A binder for this site on the DUF4360 domain-containing protein from Actinoplanes faces a mixed chemical problem. An exposed strand offers backbone hydrogen bonds, while the side chains around it form a nonpolar patch beside a group of positive charges. The structures and binding effects that follow all come from computation rather than measurement.

Target: MLHTVATGTALLASLAATAVVPSSSLASAPPPGKVTVTVVSANGSGCPAGTTGVSASARGASFKVTYRAFTASAGGGASALDFRKNCQLALSVSARKGWTWAISRIASTGSATLRSGASATQVTSFYWAGDSRTGRVSQAFTGPLSGPWQRVKKVATRDLIYQPCGQRRNLNVNIELRVRSGAAGGRNVLTLDSTSGSTFSLVWRRC

Starting minibinder: QEVKGVIITYKGSNTELKQLKQNPDAVLEAFKQFQADNPGKFDNPVEAFAQFLKEEMGLTDDDIEFIGFDEKDNIVLELE

Co-folded model of the target and the binder:
Amino acid sequence: MLHTVATGTALLASLAATAVVPSSSLASAPPPGKVTVTVVSANGSGCPAGTTGVSASARGASFKVTYRAFTASAGGGASALDFRKNCQLALSVSARKGWTWAISRIASTGSATLRSGASATQVTSFYWAGDSRTGRVSQAFTGPLSGPWQRVKKVATRDLIYQPCGQRRNLNVNIELRVRSGAAGGRNVLTLDSTSGSTFSLVWRRC
Amino acid sequence: QEVKGVIITYKGSNTELKQLKQNPDAVLEAFKQFQADNPGKFDNPVEAFAQFLKEEMGLTDDDIEFIGFDEKDNIVLELE
């Protein structure tokens, strides 16, 4: 007599589709389409005429600002006015129709020579033309520092400043560098990088 | 620039980042190996270290707040 042994209990747990949708407010892909960013104006001791550049990433995830002359310095024979430099930018940024965006992160690179007891700050503020809300990120540098550096500052979700819908508005950005000497002599310097500069990450939202 | 050491600051609760903070000499040795494996690839040592942290240590851009150098050629790393 033939005995048939059926080996066939496959218990596949049929997964009901997990209905958990991750919160993805900052993980949303930008809408399809090209984003353009152009400098409308650049003014200040940190960005003399012709020294800034702007470029956008593919598909609007970020834009980069580069600086060929953005250096603040103090001590060691530095000019008395060089301890503070600023760059006021007005940027034209295209928004895809029906979409708006906000700055969510600022990554800066540069170089520093800060002796022990010296310090510096970078303050970046930004606002949409005709809007009273101002975003601000600030970072301190404490000596000793000698060489290249990178710094990242995030904007909390609740602090995001979206372009008001319905009209294209310029984005105004002010970048300020300050350097303070310590008690010892010597020159202290903070410079924003000419190649990597500052990268501004964007988040998109429907209007 | 010759890197002599790594100084790591982290005040959060992430176990993996605490482990990096607790093991700066291991981080330095792994970075030296990464540099040896990538000769001439990076002109900027901060960029090299940032890439090392992401590729070999599995960090994201959100984990890295600051990379710089002190006067003794130590990397100063601040984690978030």

The binder has 80 residues, so every residue numbered above 100 belongs to the target. At the start, the binder's second strand pairs with the backbone of target S146, Q150 and V152, and its third helix rests against P148.

## Variant 1: D62G

Between the starting design and the D62G variant, neither is predicted to be the better binder, so the starting design stays. In its loop, D62 forms a salt bridge with target R105 and leans on K154. Glycine instead hydrogen-bonds to K154 through its backbone in a shifted pose, which may offset the loss.

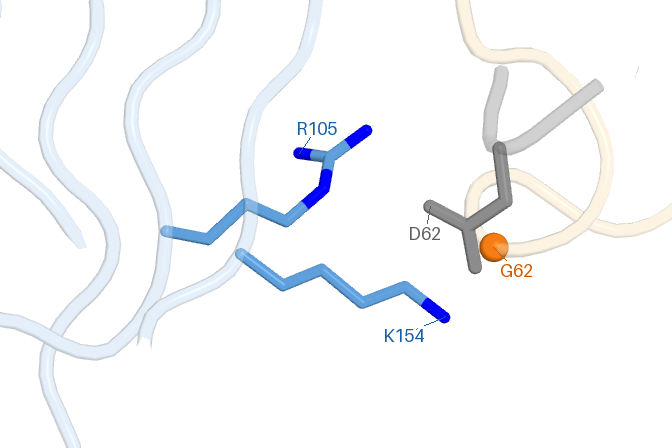
D62G beside target R105 and K154, with the old side chain gray, the new residue orange and target residues blue. Only one of the repeated predictions is pictured each time, with dashes for its possible hydrogen bonds; some don't hold up in repeat predictions, and the text doesn't count them.

## Variant 2: E2K and G68F

Were the binder to take on E2K and G68F, the predicted result would be a large loss of binding. Loop residue E2 has no steady target contact, while G68, in the second strand, grazes P148 and W149. The variant has no reliable pose. A phenyl ring may crowd the paired strands, although neither mutation is tested alone.

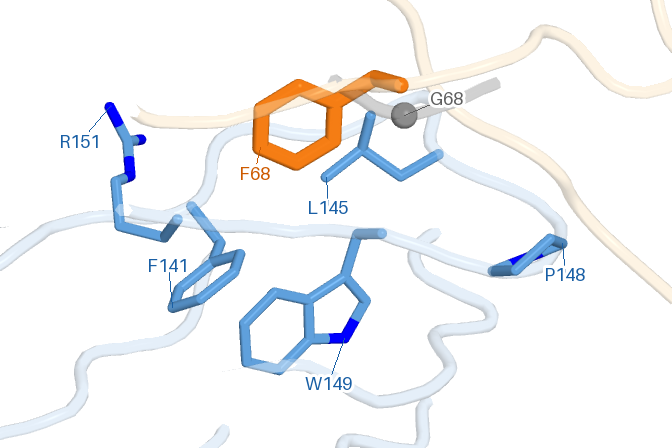
G68F laid onto the earlier pose, near target F141, L145, P148, W149 and R151.

## Variant 3: L17K

For predicted binding, L17K is beneficial, and it is carried forward. Neither side chain at this first-helix position holds a target contact. The pose shifts, however, and binder E65 gains a salt bridge with K153, suggesting an indirect effect.

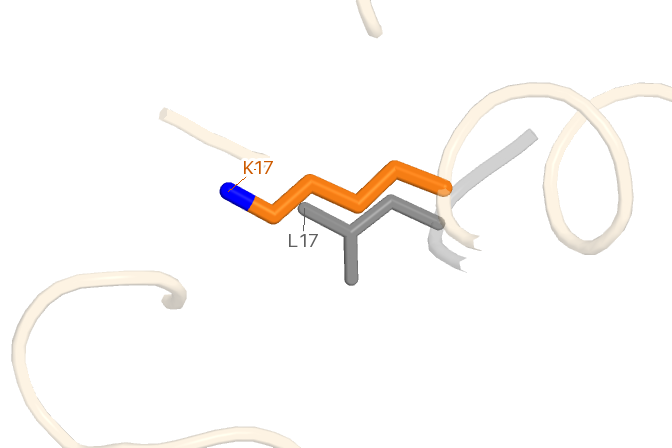
L17K, with no target residue close enough to draw.

## Variant 4: F66N

The F66N variant's computed affinity falls far below that of the best design so far. From the second strand, F66 nestles against target F141, L145, W149 and R151. Asparagine, smaller and polar, probably cannot cover this largely nonpolar surface, and no dependable pose emerges.

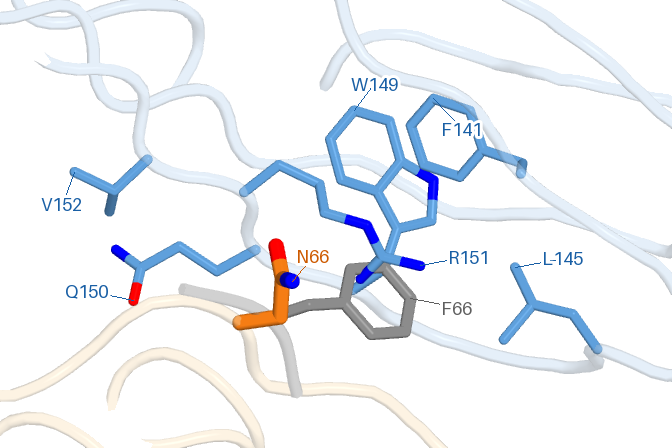
F66N among target F141, L145, W149 and R151.

## Variant 5: E65T and I67A

Of the E65T/I67A variant and the best design so far, the latter is expected to bind better. Both strand positions keep their backbone hydrogen bonds, but threonine loses the salt bridge to target K153 and alanine the packing against Q150. Either loss could contribute, as could rearranged contacts elsewhere.

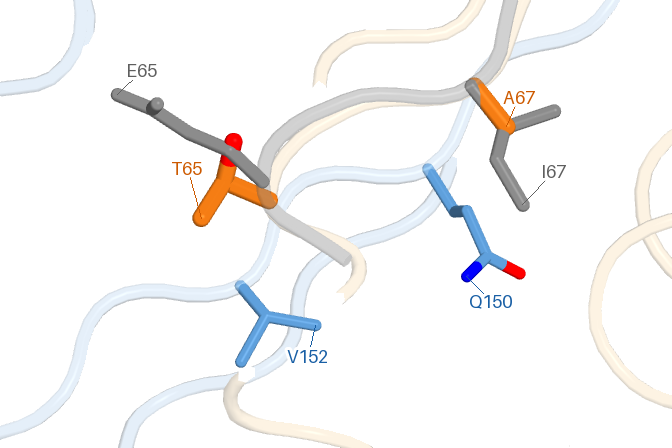
E65T and I67A near target Q150 and V152, with the old binder laid onto the new pose.

## Variant 6: E65D and F69M

Introducing E65D and F69M improves predicted binding, and both second-strand mutations are kept. D65 retains the backbone bond to target V152 and forms salt bridges with both R151 and K153, where glutamate reaches only K153. M69, like phenylalanine, bonds to the S146 backbone and touches P148. Binder D61 also gains a salt bridge with R105. Better charge pairing is a plausible reason, though the two mutations are judged together here.

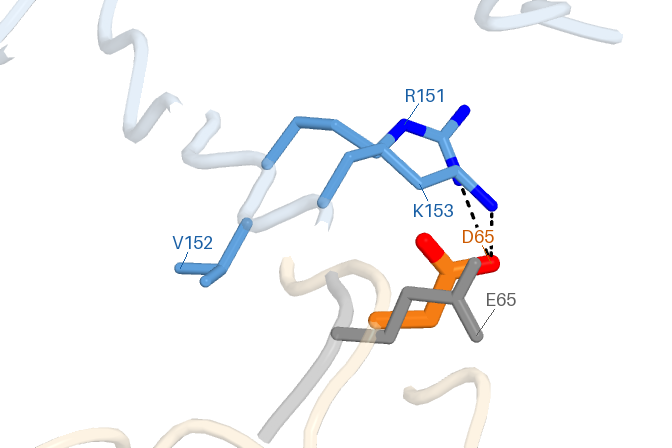
E65D beside target R151, V152 and K153.

## Variant 7: D65V and M69Y

As far as modelled binding goes, D65V with M69Y is strongly detrimental. The strand's backbone bonds survive, but uncharged valine gives up the salt bridges to target R151 and K153, and tyrosine loses methionine's contact with P148. Backbone pairing alone seems insufficient.

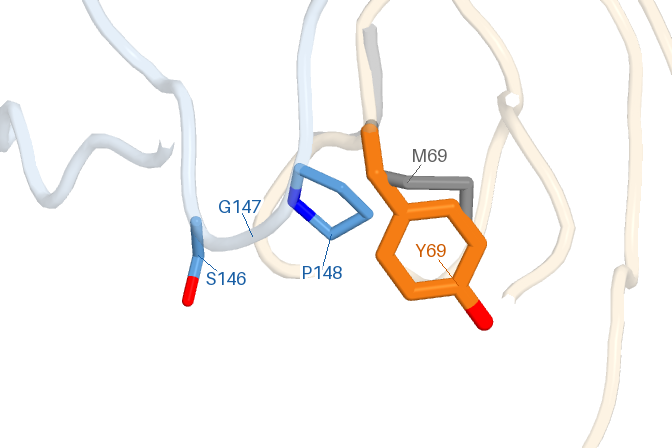
M69Y near target S146, G147 and P148, with the old binder laid onto the new pose.

## Variant 8: D61Q and E71A

With the loop mutations D61Q and E71A, computed affinity declines sharply from the best design so far. Glutamine exchanges a salt bridge with target R105 for a hydrogen bond. Alanine leaves P144 and only brushes S146, and binder D70 loses P144 too. Either loop could be responsible.

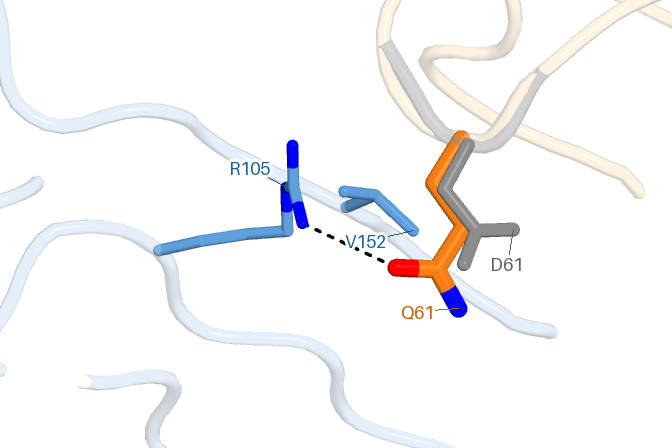
D61Q near target R105 and V152, with the old binder laid onto the new pose.

## Variant 9: I67Y

Between the I67Y variant and the best design so far, the latter is by far the better predicted binder. Strand residue I67 meets target Q150 through both backbone bonding and packing. With tyrosine the binder cannot be placed with confidence, perhaps because the ring is too bulky for close strand pairing.

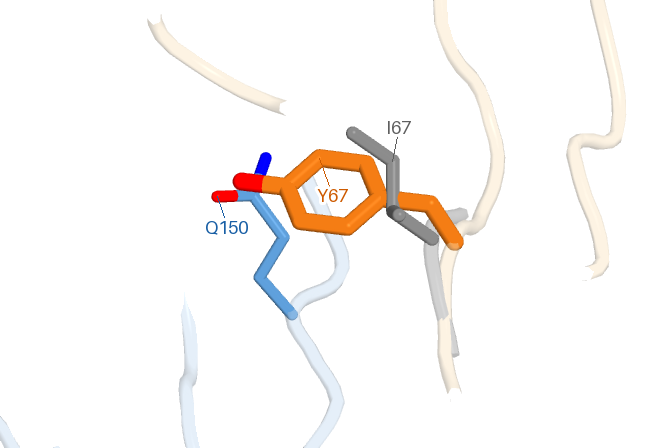
I67Y laid onto the earlier pose, beside target Q150.

## Variant 10: I64D

Were the binder to adopt I64D, a large loss of binding would be expected. Loop residue I64 only skims target Q150 and V152, whereas aspartate lies against K153 and hydrogen-bonds to the K154 backbone. Yet the pose shifts, D65 loses its salt bridge with R151, and I67 its packing against Q150. The new contacts apparently cost more valuable ones.

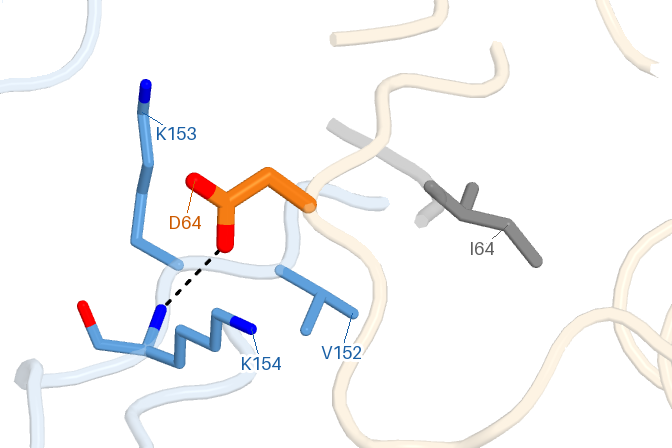
I64D near target V152, K153 and K154, with the old binder laid onto the new pose.

## Variant 11: D65E

For binding the target, D65E is predicted to be detrimental. Glutamate makes the same salt bridges with R151 and K153 and the same backbone bond with V152, so the contacts do not explain the difference. This reversal does isolate a preference for aspartate, whose shorter side chain may sacrifice less freedom on binding.

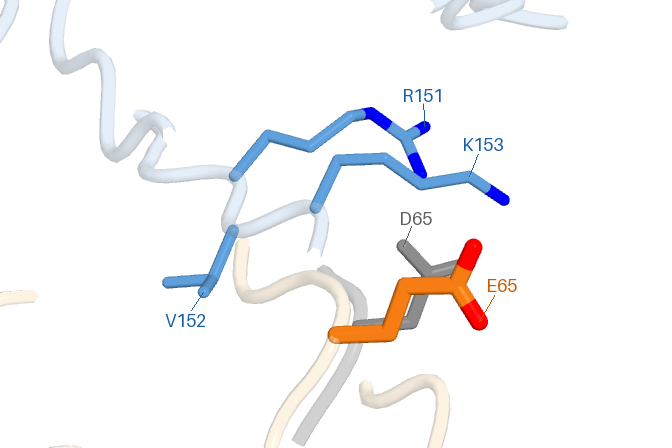
D65E beside target R151, V152 and K153.

## Variant 12: V46W

In silico, the V46W variant's affinity drops steeply relative to the best design so far. V46, on the third helix, fits against target P148 and W149. Tryptophan leaves no trustworthy pose, suggesting too little room for its large ring system.

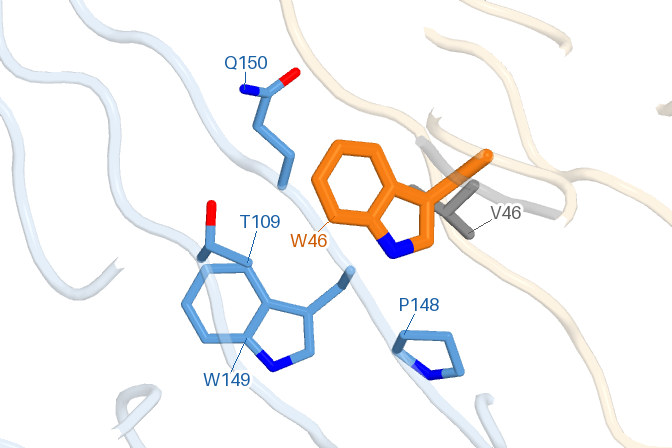
V46W near target T109, P148, W149 and Q150.

## Variant 13: F66R and M69Q

Set against the F66R/M69Q variant, the best design so far is predicted to bind far better. Polar side chains replace the strand's nonpolar contacts with target F141, L145, W149 and P148, and the pose becomes uncertain. Arginine may also be repelled by R151, but its share of the loss is not isolated.

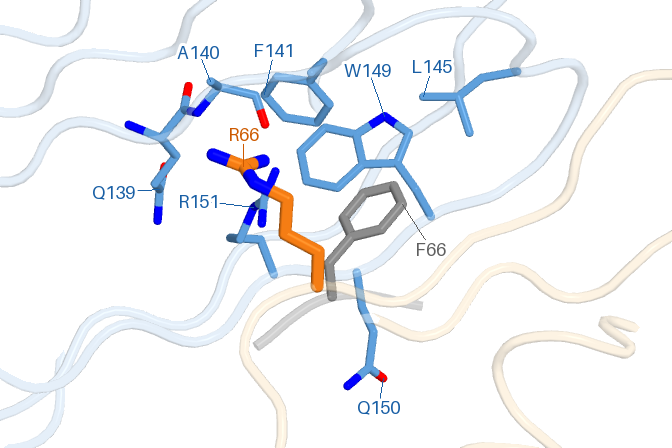
F66R laid onto the earlier pose, near target F141, L145, W149 and R151.

## Variant 14: E71D

Taking on E71D brings an improvement in modelled binding, and the mutation is retained. Both acidic side chains rest on target P144 from the same loop, so this contact leaves the gain unexplained.

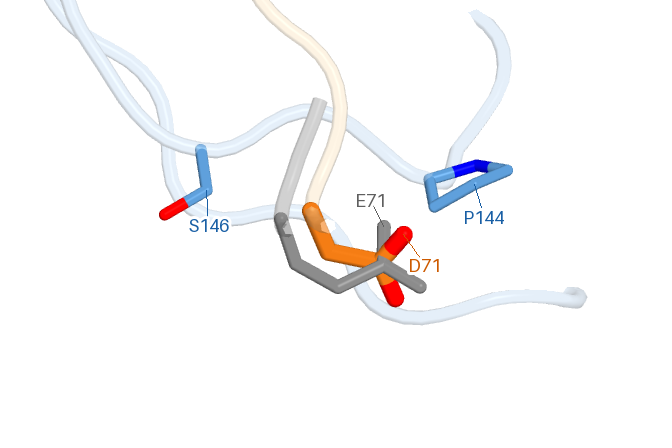
E71D beside target P144 and S146.

## Variant 15: D61W and F66E

Together, D61W and F66E are severely detrimental to predicted binding. Loop residue D61 by now only grazes target R105 and V152, while F66 still covers the nonpolar patch. The variant has no convincing pose. Placing a carboxylate against that patch is probably costly, though tryptophan may contribute too.

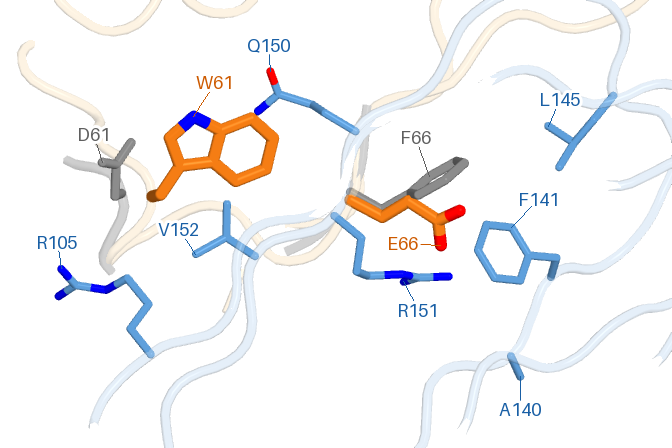
F66E and D61W laid onto the earlier pose, near target R105, F141, L145, R151 and V152.

## What the target asks of a binder

The best design overall carries L17K, E65D, F69M and E71D. Its interface is modelled with confidence, and it is predicted to bind far better than the starting design.

Final sequence: QEVKGVIITYKGSNTEKKQLKQNPDAVLEAFKQFQADNPGKFDNPVEAFAQFLKEEMGLTDDDIDFIGMDDKDNIVLELE

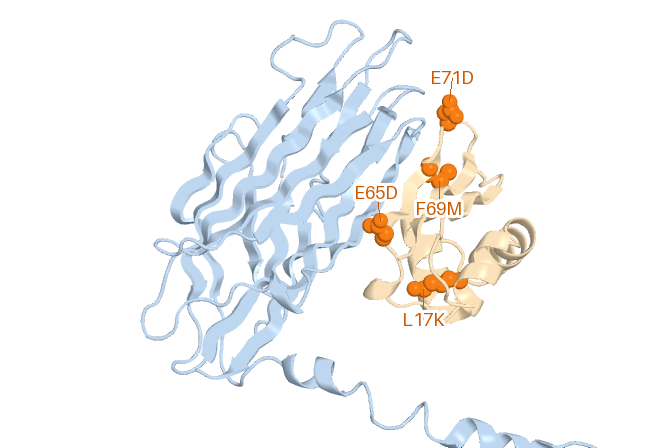
The final complex, with the target pale blue, the binder pale orange and side chains that differ from the start as orange spheres.

The predictions favor a binder strand that pairs with target V152, Q150 and S146 through positions 65, 67 and 69. Along it, they prefer aspartate at 65 for R151 and K153, phenylalanine at 66 for the nonpolar patch, and isoleucine at 67 against Q150, with methionine at 69 accommodated beside P148. Around this strand, they favor a compact valine at 46, aspartate at 71 near P144 and, away from the interface, lysine at 17. Binder D62 pairs with R105 and K154, although glycine does about as well there in the starting design.

The changes to avoid, on these predictions, are polar or charged replacements for F66, large aromatic rings at 46, 67 and possibly 68, and new contacts, such as those of aspartate at 64, that come at the expense of the strand's existing ones.